# Shaping a nanobody against adrenal ferredoxin

Adrenal ferredoxin is a small iron-sulfur protein that carries electrons for steroid synthesis. The nanobody's site on it spans a cysteine-bearing loop and a helix with both acidic and nonpolar side chains.

Target: MCSEDKITVHFINRDGEKLTAKGKIGDSLLDVVIENNLDIDGFGACEGTLACSTCHLIFEDHIYEKLDAITDEENDMLDLAYGLTDRSRLGCQICLTKSMENMTVRVPDAVADARQSVDVGKNS

Starting nanobody: QVQLQESGGGLVQPGGSLRLSCAASGSTSSINMMGWYRQAPGKQRELVAAILINGKAHYADSVKGRFTISRDNAKNTVYLQMNSLKPEDTAVYYCTAFDQLLAVFYWGQGTQVTVSS

In silico complex, binder last:
């Protein structure tokens, strides 16, 4: 066993940029984002309290299948998330394991890019 | 954008009760959570209670059984009923709201709650 028990994780940001980070086994994915100062806009705004879904991440199928069971509290908040998929979890609730080495997680698209009446009003 | 207006803070003796209120105004149609955080001097702020748009409520372990969060949807107002108050409940209490569509987390200005004999 190596001395640090760190693994590498890749985050695909909303703009398609790949952000590579290292985290300790047992750290949450929110911990990884914070400790590595990853530039993911708005991520973890509720500070891991399950009061928001800004730590929403989309996992690879083979990783998702092995994640610990979702709790009722996480599921309640996640069910209200924009961009929900069959592979979605809240990253503040997912702690690193050895099997996650080199996994890639994706930040969901922001709904704010779905333009609405503000810009349409300019056209009139 | 959303403005949050807290009220109801104050000084109370241990064992007493207070009721905090928070009214949300502005573009509130996509708010799916309102809640309360608190921050004591020199400590990190913590979630106290949250109520989701579907009526489900979540509480910090330290306040379960003593605090109750509720929402009046017609008034866009959330309440925190705080019973059996202890000195360790002393903090600034912040109303919060989460806009799911914009992925934005809003904070109020805070209201002081002081529990002291």
């Amino acid at each position: 066993m190596c001395s640090e028990d760190k693994i590498t994780v890749h985050f695909i940001n909303r703009d398609g940029e790949k952000l590579t980070a290292k985290g300790k086994i047992g750290d949450s994915l929110l911990d990884v984002v914070i400790e590595n100062n990853l530039d993911i806009d708005g991520f973890g705004a509720c500070e891991g309290t399950l009061a928001c879904s800004t730590c929403h991440l989309i996992f690879e199928d083979h990783i998702y299948e092995k994640l610990d069971a979702i709790t009722d509290e996480e599921n309640d908040m996640l069910d209200l998330a924009y961009g929900l998929t069959d592979r979605s979890r809240l990253g503040c609730q997912i702690c690193l394991t050895k099997s996650m080495e080199n996994m890639t997680v994706r930040v969901p698209d922001a709904v704010a890019d779905a333009r609405q009446s503000v810009d349409v009003g300019k056209n009139s | 954008q959303v403005q949050l207006q807290e009220s109801g803070g104050g000084l109370v003796q241990p064992g007493g009760s207070l009721r905090l209120s928070c009214a949300a105004s502005g573009s509130t149609s996509s708010i799916n959570m309102m809640g309360w955080y608190r921050q004591a001097p020199g400590k990190q702020r913590e979630l106290v209670a949250a109520i989701l748009i579907n009526g489900k409520a979540h509480y910090a372990d330290s306040v379960k059984g003593r605090f109750t969060i509720s929402r009046d949807n017609a008034k866009n107002t959330v309440y925190l009923q705080m019973n059996s108050l202890k000195p360790e409940d002393t903090a600034v209490y912040y109303c919060t709201a989460f806009d799911q569509l914009l992925a934005v987390f809003y904070w109020g200005q805070g209201t002081q709650v002081t529990v002291s004999s």

All structures and binding outcomes here come from computation, not experiment. Numbering runs sequentially along each chain. Every change is made in the binder, and each mutant is compared with the baseline, the best design so far.

## The CDR loops around target T54 and L80

True or false: N to L at position 32, with A to M at position 103, would boost affinity? True, predicted affinity goes up. Binder M103 rests against target T54, which alanine only grazed, while L32 offers target L80 a nonpolar partner. Binder Q100 also gains a hydrogen bond to target Y82's backbone. Either change could be responsible, and both enter the baseline.

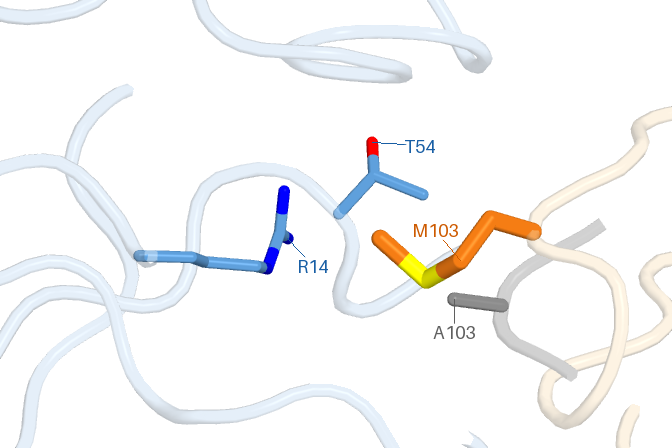
A to M at position 103 near target R14 and T54, with the old side chain gray, the new orange and the target blue. In every panel, a dashed line is a polar contact in that particular model; a bond that most other predictions lack is treated as absent in the text.

How is binding affected by I to T at position 53 and Q to K at position 100? Very negatively, the prediction says. Threonine loosens the contact with target L80, and lysine loses glutamine's hydrogen bonds to target S53 and the L80 and Y82 backbone. Both losses plausibly contribute.

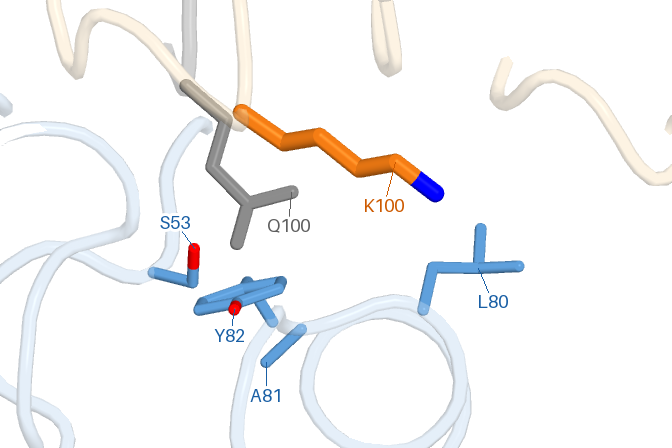
Q to K at position 100, with target S53, L80, A81 and Y82.

If the baseline acquires M to Q at position 103 and F to L at position 105, which way does binding move? Downward, as modelled. Glutamine still reaches target T54, but leucine gives up target A51 and C52 while gaining A45. Binder I53 and Q100 also lose contacts, so the cost may be spread out.

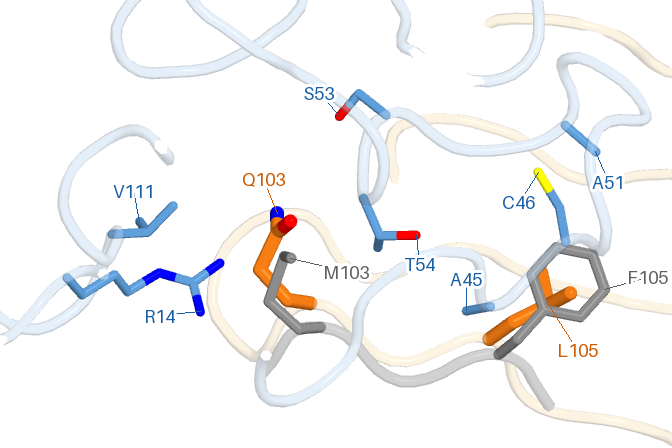
M to Q at position 103 and F to L at position 105, with target A45, C46 and T54.

True or false: M to P at position 33, with I to F at position 53, would strengthen binding? False; predicted affinity drops sharply. Proline keeps target M77 but loses A51, and phenylalanine fails to hold target L80. Proline may also strain the binder's backbone.

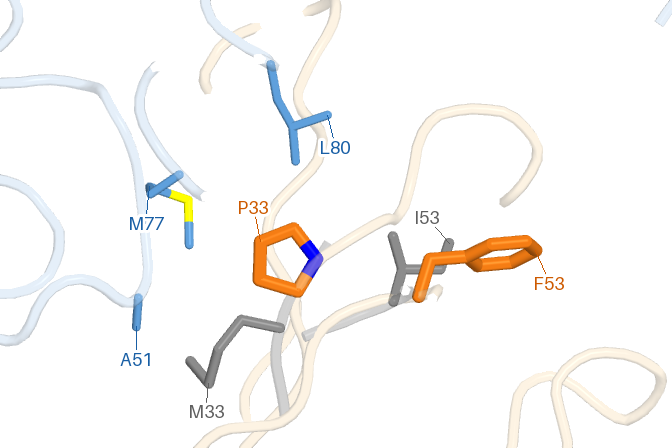
M to P at position 33 and I to F at position 53, with target A51, M77 and L80.

How do L to I at position 32 and Q to V at position 100 affect predicted binding? Positively, and both are kept. Isoleucine stays on target L80. Valine retains target A81 but sheds glutamine's hydrogen bonds, while binder L101 gains target Y82. Nonpolar contact may compensate for those bonds.

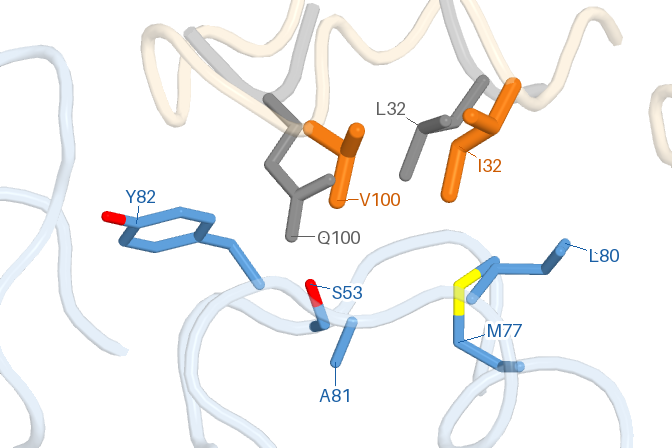
L to I at position 32 and Q to V at position 100, with target L80, A81 and Y82.

## Nonpolar contacts on the target's helix and loops

Suppose the baseline takes I to W at position 53 and M to L at position 103: where does binding go? Far downward, by prediction. The old residues touch target L80 and T54, respectively, but the mutant cannot be placed reliably. Tryptophan may be too bulky, though no contacts confirm this.

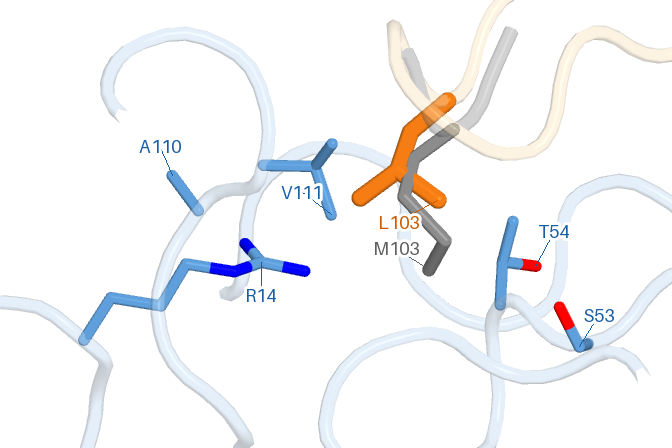
M to L at position 103, with target S53, T54 and V111.

True or false: F to T at position 98, with L to I at position 101, would raise affinity? False; computed affinity falls steeply, and the binding arrangement becomes uncertain. Binder F98 covers target C52, S53 and T54, a stretch threonine is probably too small to span. Reshaping binder L101 could also disturb its contacts with target Y82 and V111.

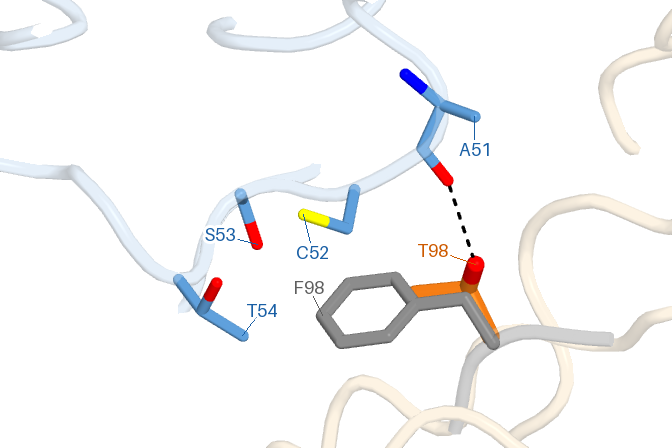
F to T at position 98, with target C52, S53 and T54.

How does binding respond to L to K at position 52 and F to I at position 105? Very poorly in the model, which finds no dependable placement. Lysine might suit target D76, but it replaces a leucine that also touches nonpolar M77 and L80. Isoleucine removes the ring lying against target A45, C46, A51 and C52.

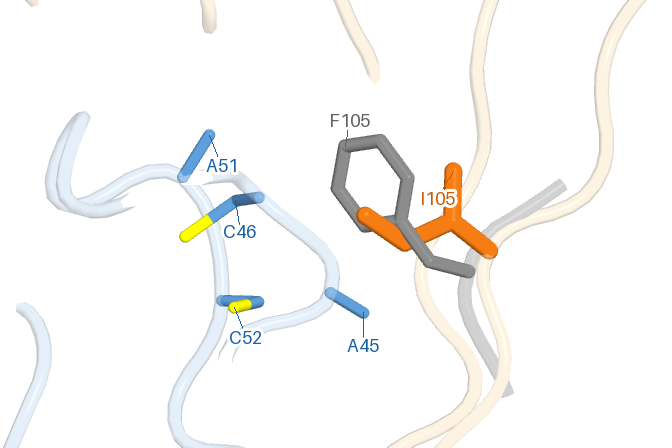
F to I at position 105, with target A45, C46, A51 and C52.

With I to Y at position 32 and L to E at position 101, which direction would binding move? Steeply downward, as predicted affinity goes, with no trustworthy complex to inspect. Tyrosine may crowd target L80, and glutamate puts charge where leucine meets target Y82 and V111.

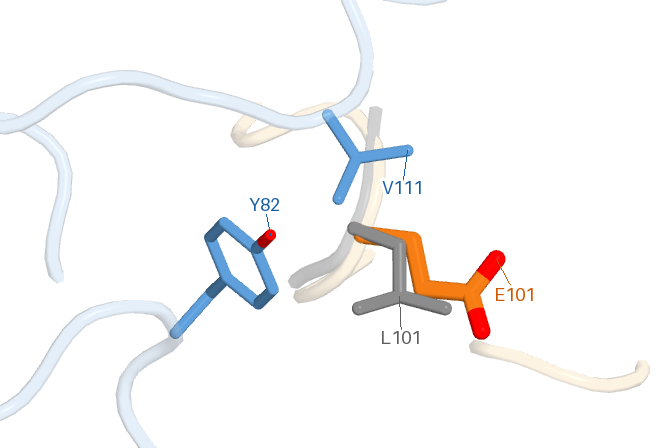
L to E at position 101, overlaid on the baseline's pose, with target Y82 and V111.

## The cysteine loop and its neighbours

True or false: M to L at position 103, with F to L at position 105, would improve affinity? True, modelled affinity rises, and both join the baseline. Binder L103 keeps target T54, while L105 keeps target A45 and C46 but loses A51 and C52. These contacts do not explain the gain. Each change appears earlier in a losing pair, so a pair's result need not describe its members.

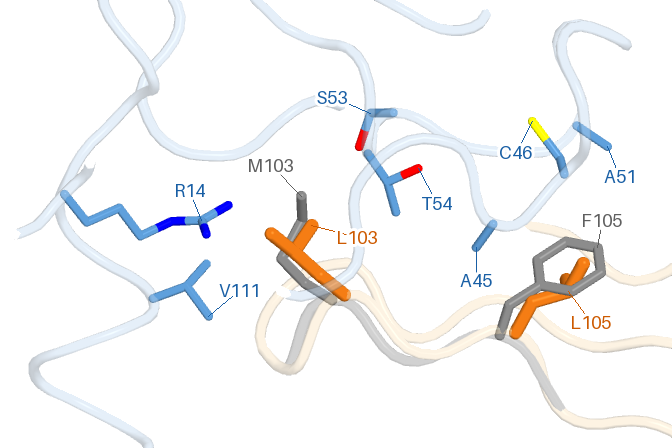
M to L at position 103 and F to L at position 105, with target A45, C46 and T54.

How is binding affected by H to R at position 58 and L to M at position 105? It isn't, really: predicted affinity stays about level, and the baseline stands. Arginine trades histidine's hydrogen bond with target D76 for bonds to the T49 and L50 backbone, and methionine adds target A51. Gains and losses may cancel.

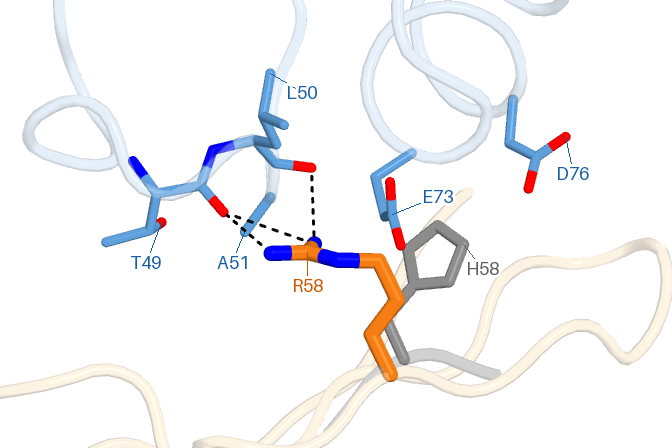
H to R at position 58, with target T49, L50, E73 and D76.

If the baseline receives H to Y at position 58 and F to D at position 98, where does binding head? Far downward in the prediction, with no convincing fit. Aspartate replaces the broad ring over target C52 to T54 with a small charge, and tyrosine may not reproduce histidine's bond to target D76.

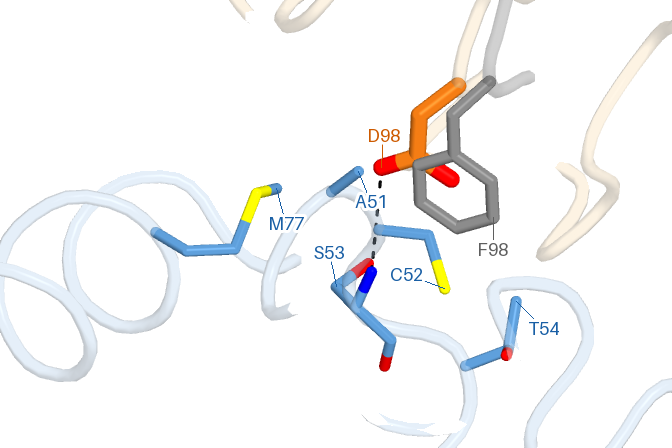
F to D at position 98, with target C52, S53, T54 and M77.

True or false: L to R at both positions 102 and 105 would tighten binding? False; expected affinity plunges, and the binder's placement is unresolved. Binder L102 lies at the edge of target V111 and R115, where arginine could meet charge repulsion. Binder L105 touches target A45 and C46, which offer no opposite charge.

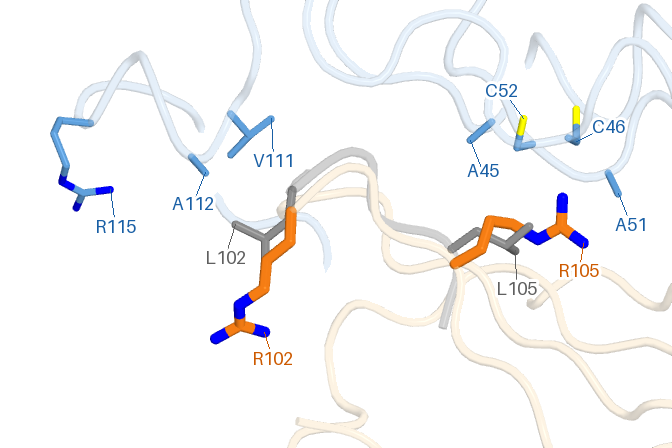
L to R at positions 102 and 105, with target A45, C46, V111 and R115.

## Target D76 to Y82 and the adjoining surface

What do I to L at position 32 and V to L at position 104 do to binding? They weaken it greatly, by computation. Binder residue 32 still touches target L80, and residue 104 has no stable contact either way. However, binder I53 loses target L80 and binder V100 loses target A81, suggesting that small shape differences spread through the loops.

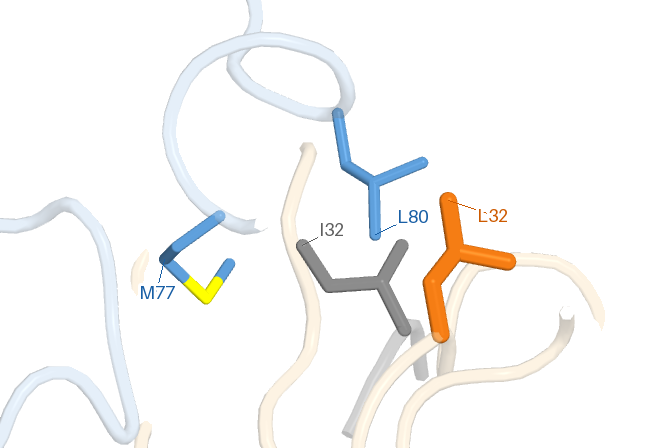
I to L at position 32, with target M77 and L80.

Given L to Y at position 52 and V to E at position 104, which way would binding shift? Downward, the model suggests. Tyrosine keeps target D76, M77 and L80 and adds a hydrogen bond to the L50 backbone, while glutamate, like valine, finds no lasting partner. The contacts leave this decline unexplained.

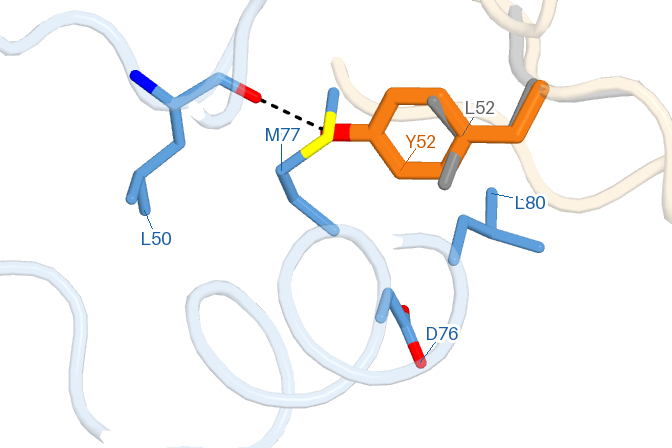
L to Y at position 52, with target L50, D76, M77 and L80.

True or false: V to E at position 100, with L to A at position 105, would increase affinity? False; predicted affinity is much lower. Glutamate gains hydrogen bonds to target S53 and the Y82 backbone, but alanine loses target A45 and C46, and binder Y37 loses its bond to the C46 backbone. Those losses, or the cost of burying charge, may outweigh the new bonds.

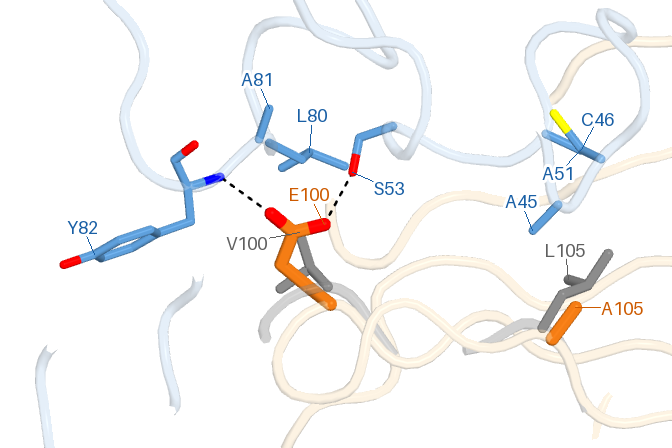
V to E at position 100 and L to A at position 105, with target A45, C46, S53 and Y82.

How is binding affected by K to Y at position 56 and F to N at position 98? Very negatively in the model, which settles on no reliable arrangement. Tyrosine cannot keep lysine's salt bridge to target D76, and asparagine probably covers target C52 to T54 less well than phenylalanine.

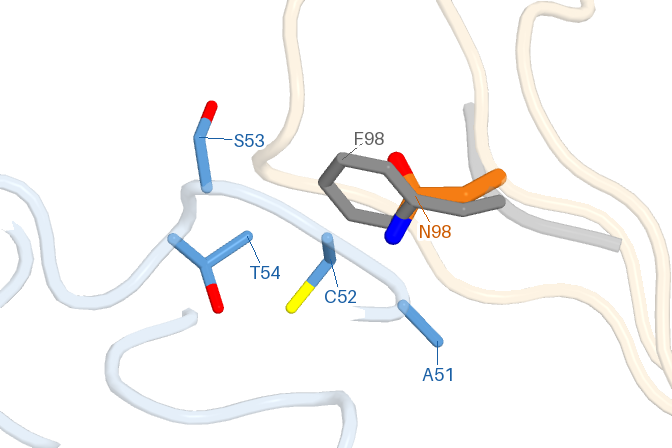
F to N at position 98, with target C52, S53 and T54.

## The whole interface

The best design carries N to I at position 32, Q to V at position 100, A to L at position 103 and F to L at position 105. Its predicted binding is far better than the start's, and its interface is modelled with confidence.

Final nanobody: QVQLQESGGGLVQPGGSLRLSCAASGSTSSIIMMGWYRQAPGKQRELVAAILINGKAHYADSVKGRFTISRDNAKNTVYLQMNSLKPEDTAVYYCTAFDVLLLVLYWGQGTQVTVSS

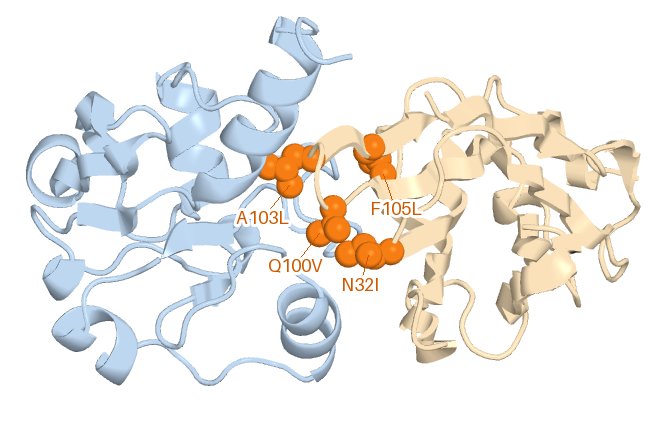
The final complex, with the target pale blue, the binder pale orange and the changed side chains as orange spheres.

What does this target want? The predictions favor medium-sized nonpolar side chains: binder I32, M33, L52 and I53 around target M77 and L80, and binder V100 and L101 on target A81 and Y82. Along the cysteine loop, they favor aromatic binder F98 together with L103 and L105.

The best design also retains salt bridges from binder R45 and K56 to target E47 and D76, and hydrogen bonds from binder Y37 to target C46 and T49 and from binder H58 to target D76.

Because changes come in pairs, warnings about single positions remain inferences. The predictions disfavor small polar residues at binder position 98, large rings at 53, proline at 33, new charges in CDR3 and alanine at 105. Extra hydrogen bonds alone do not ensure better predicted binding.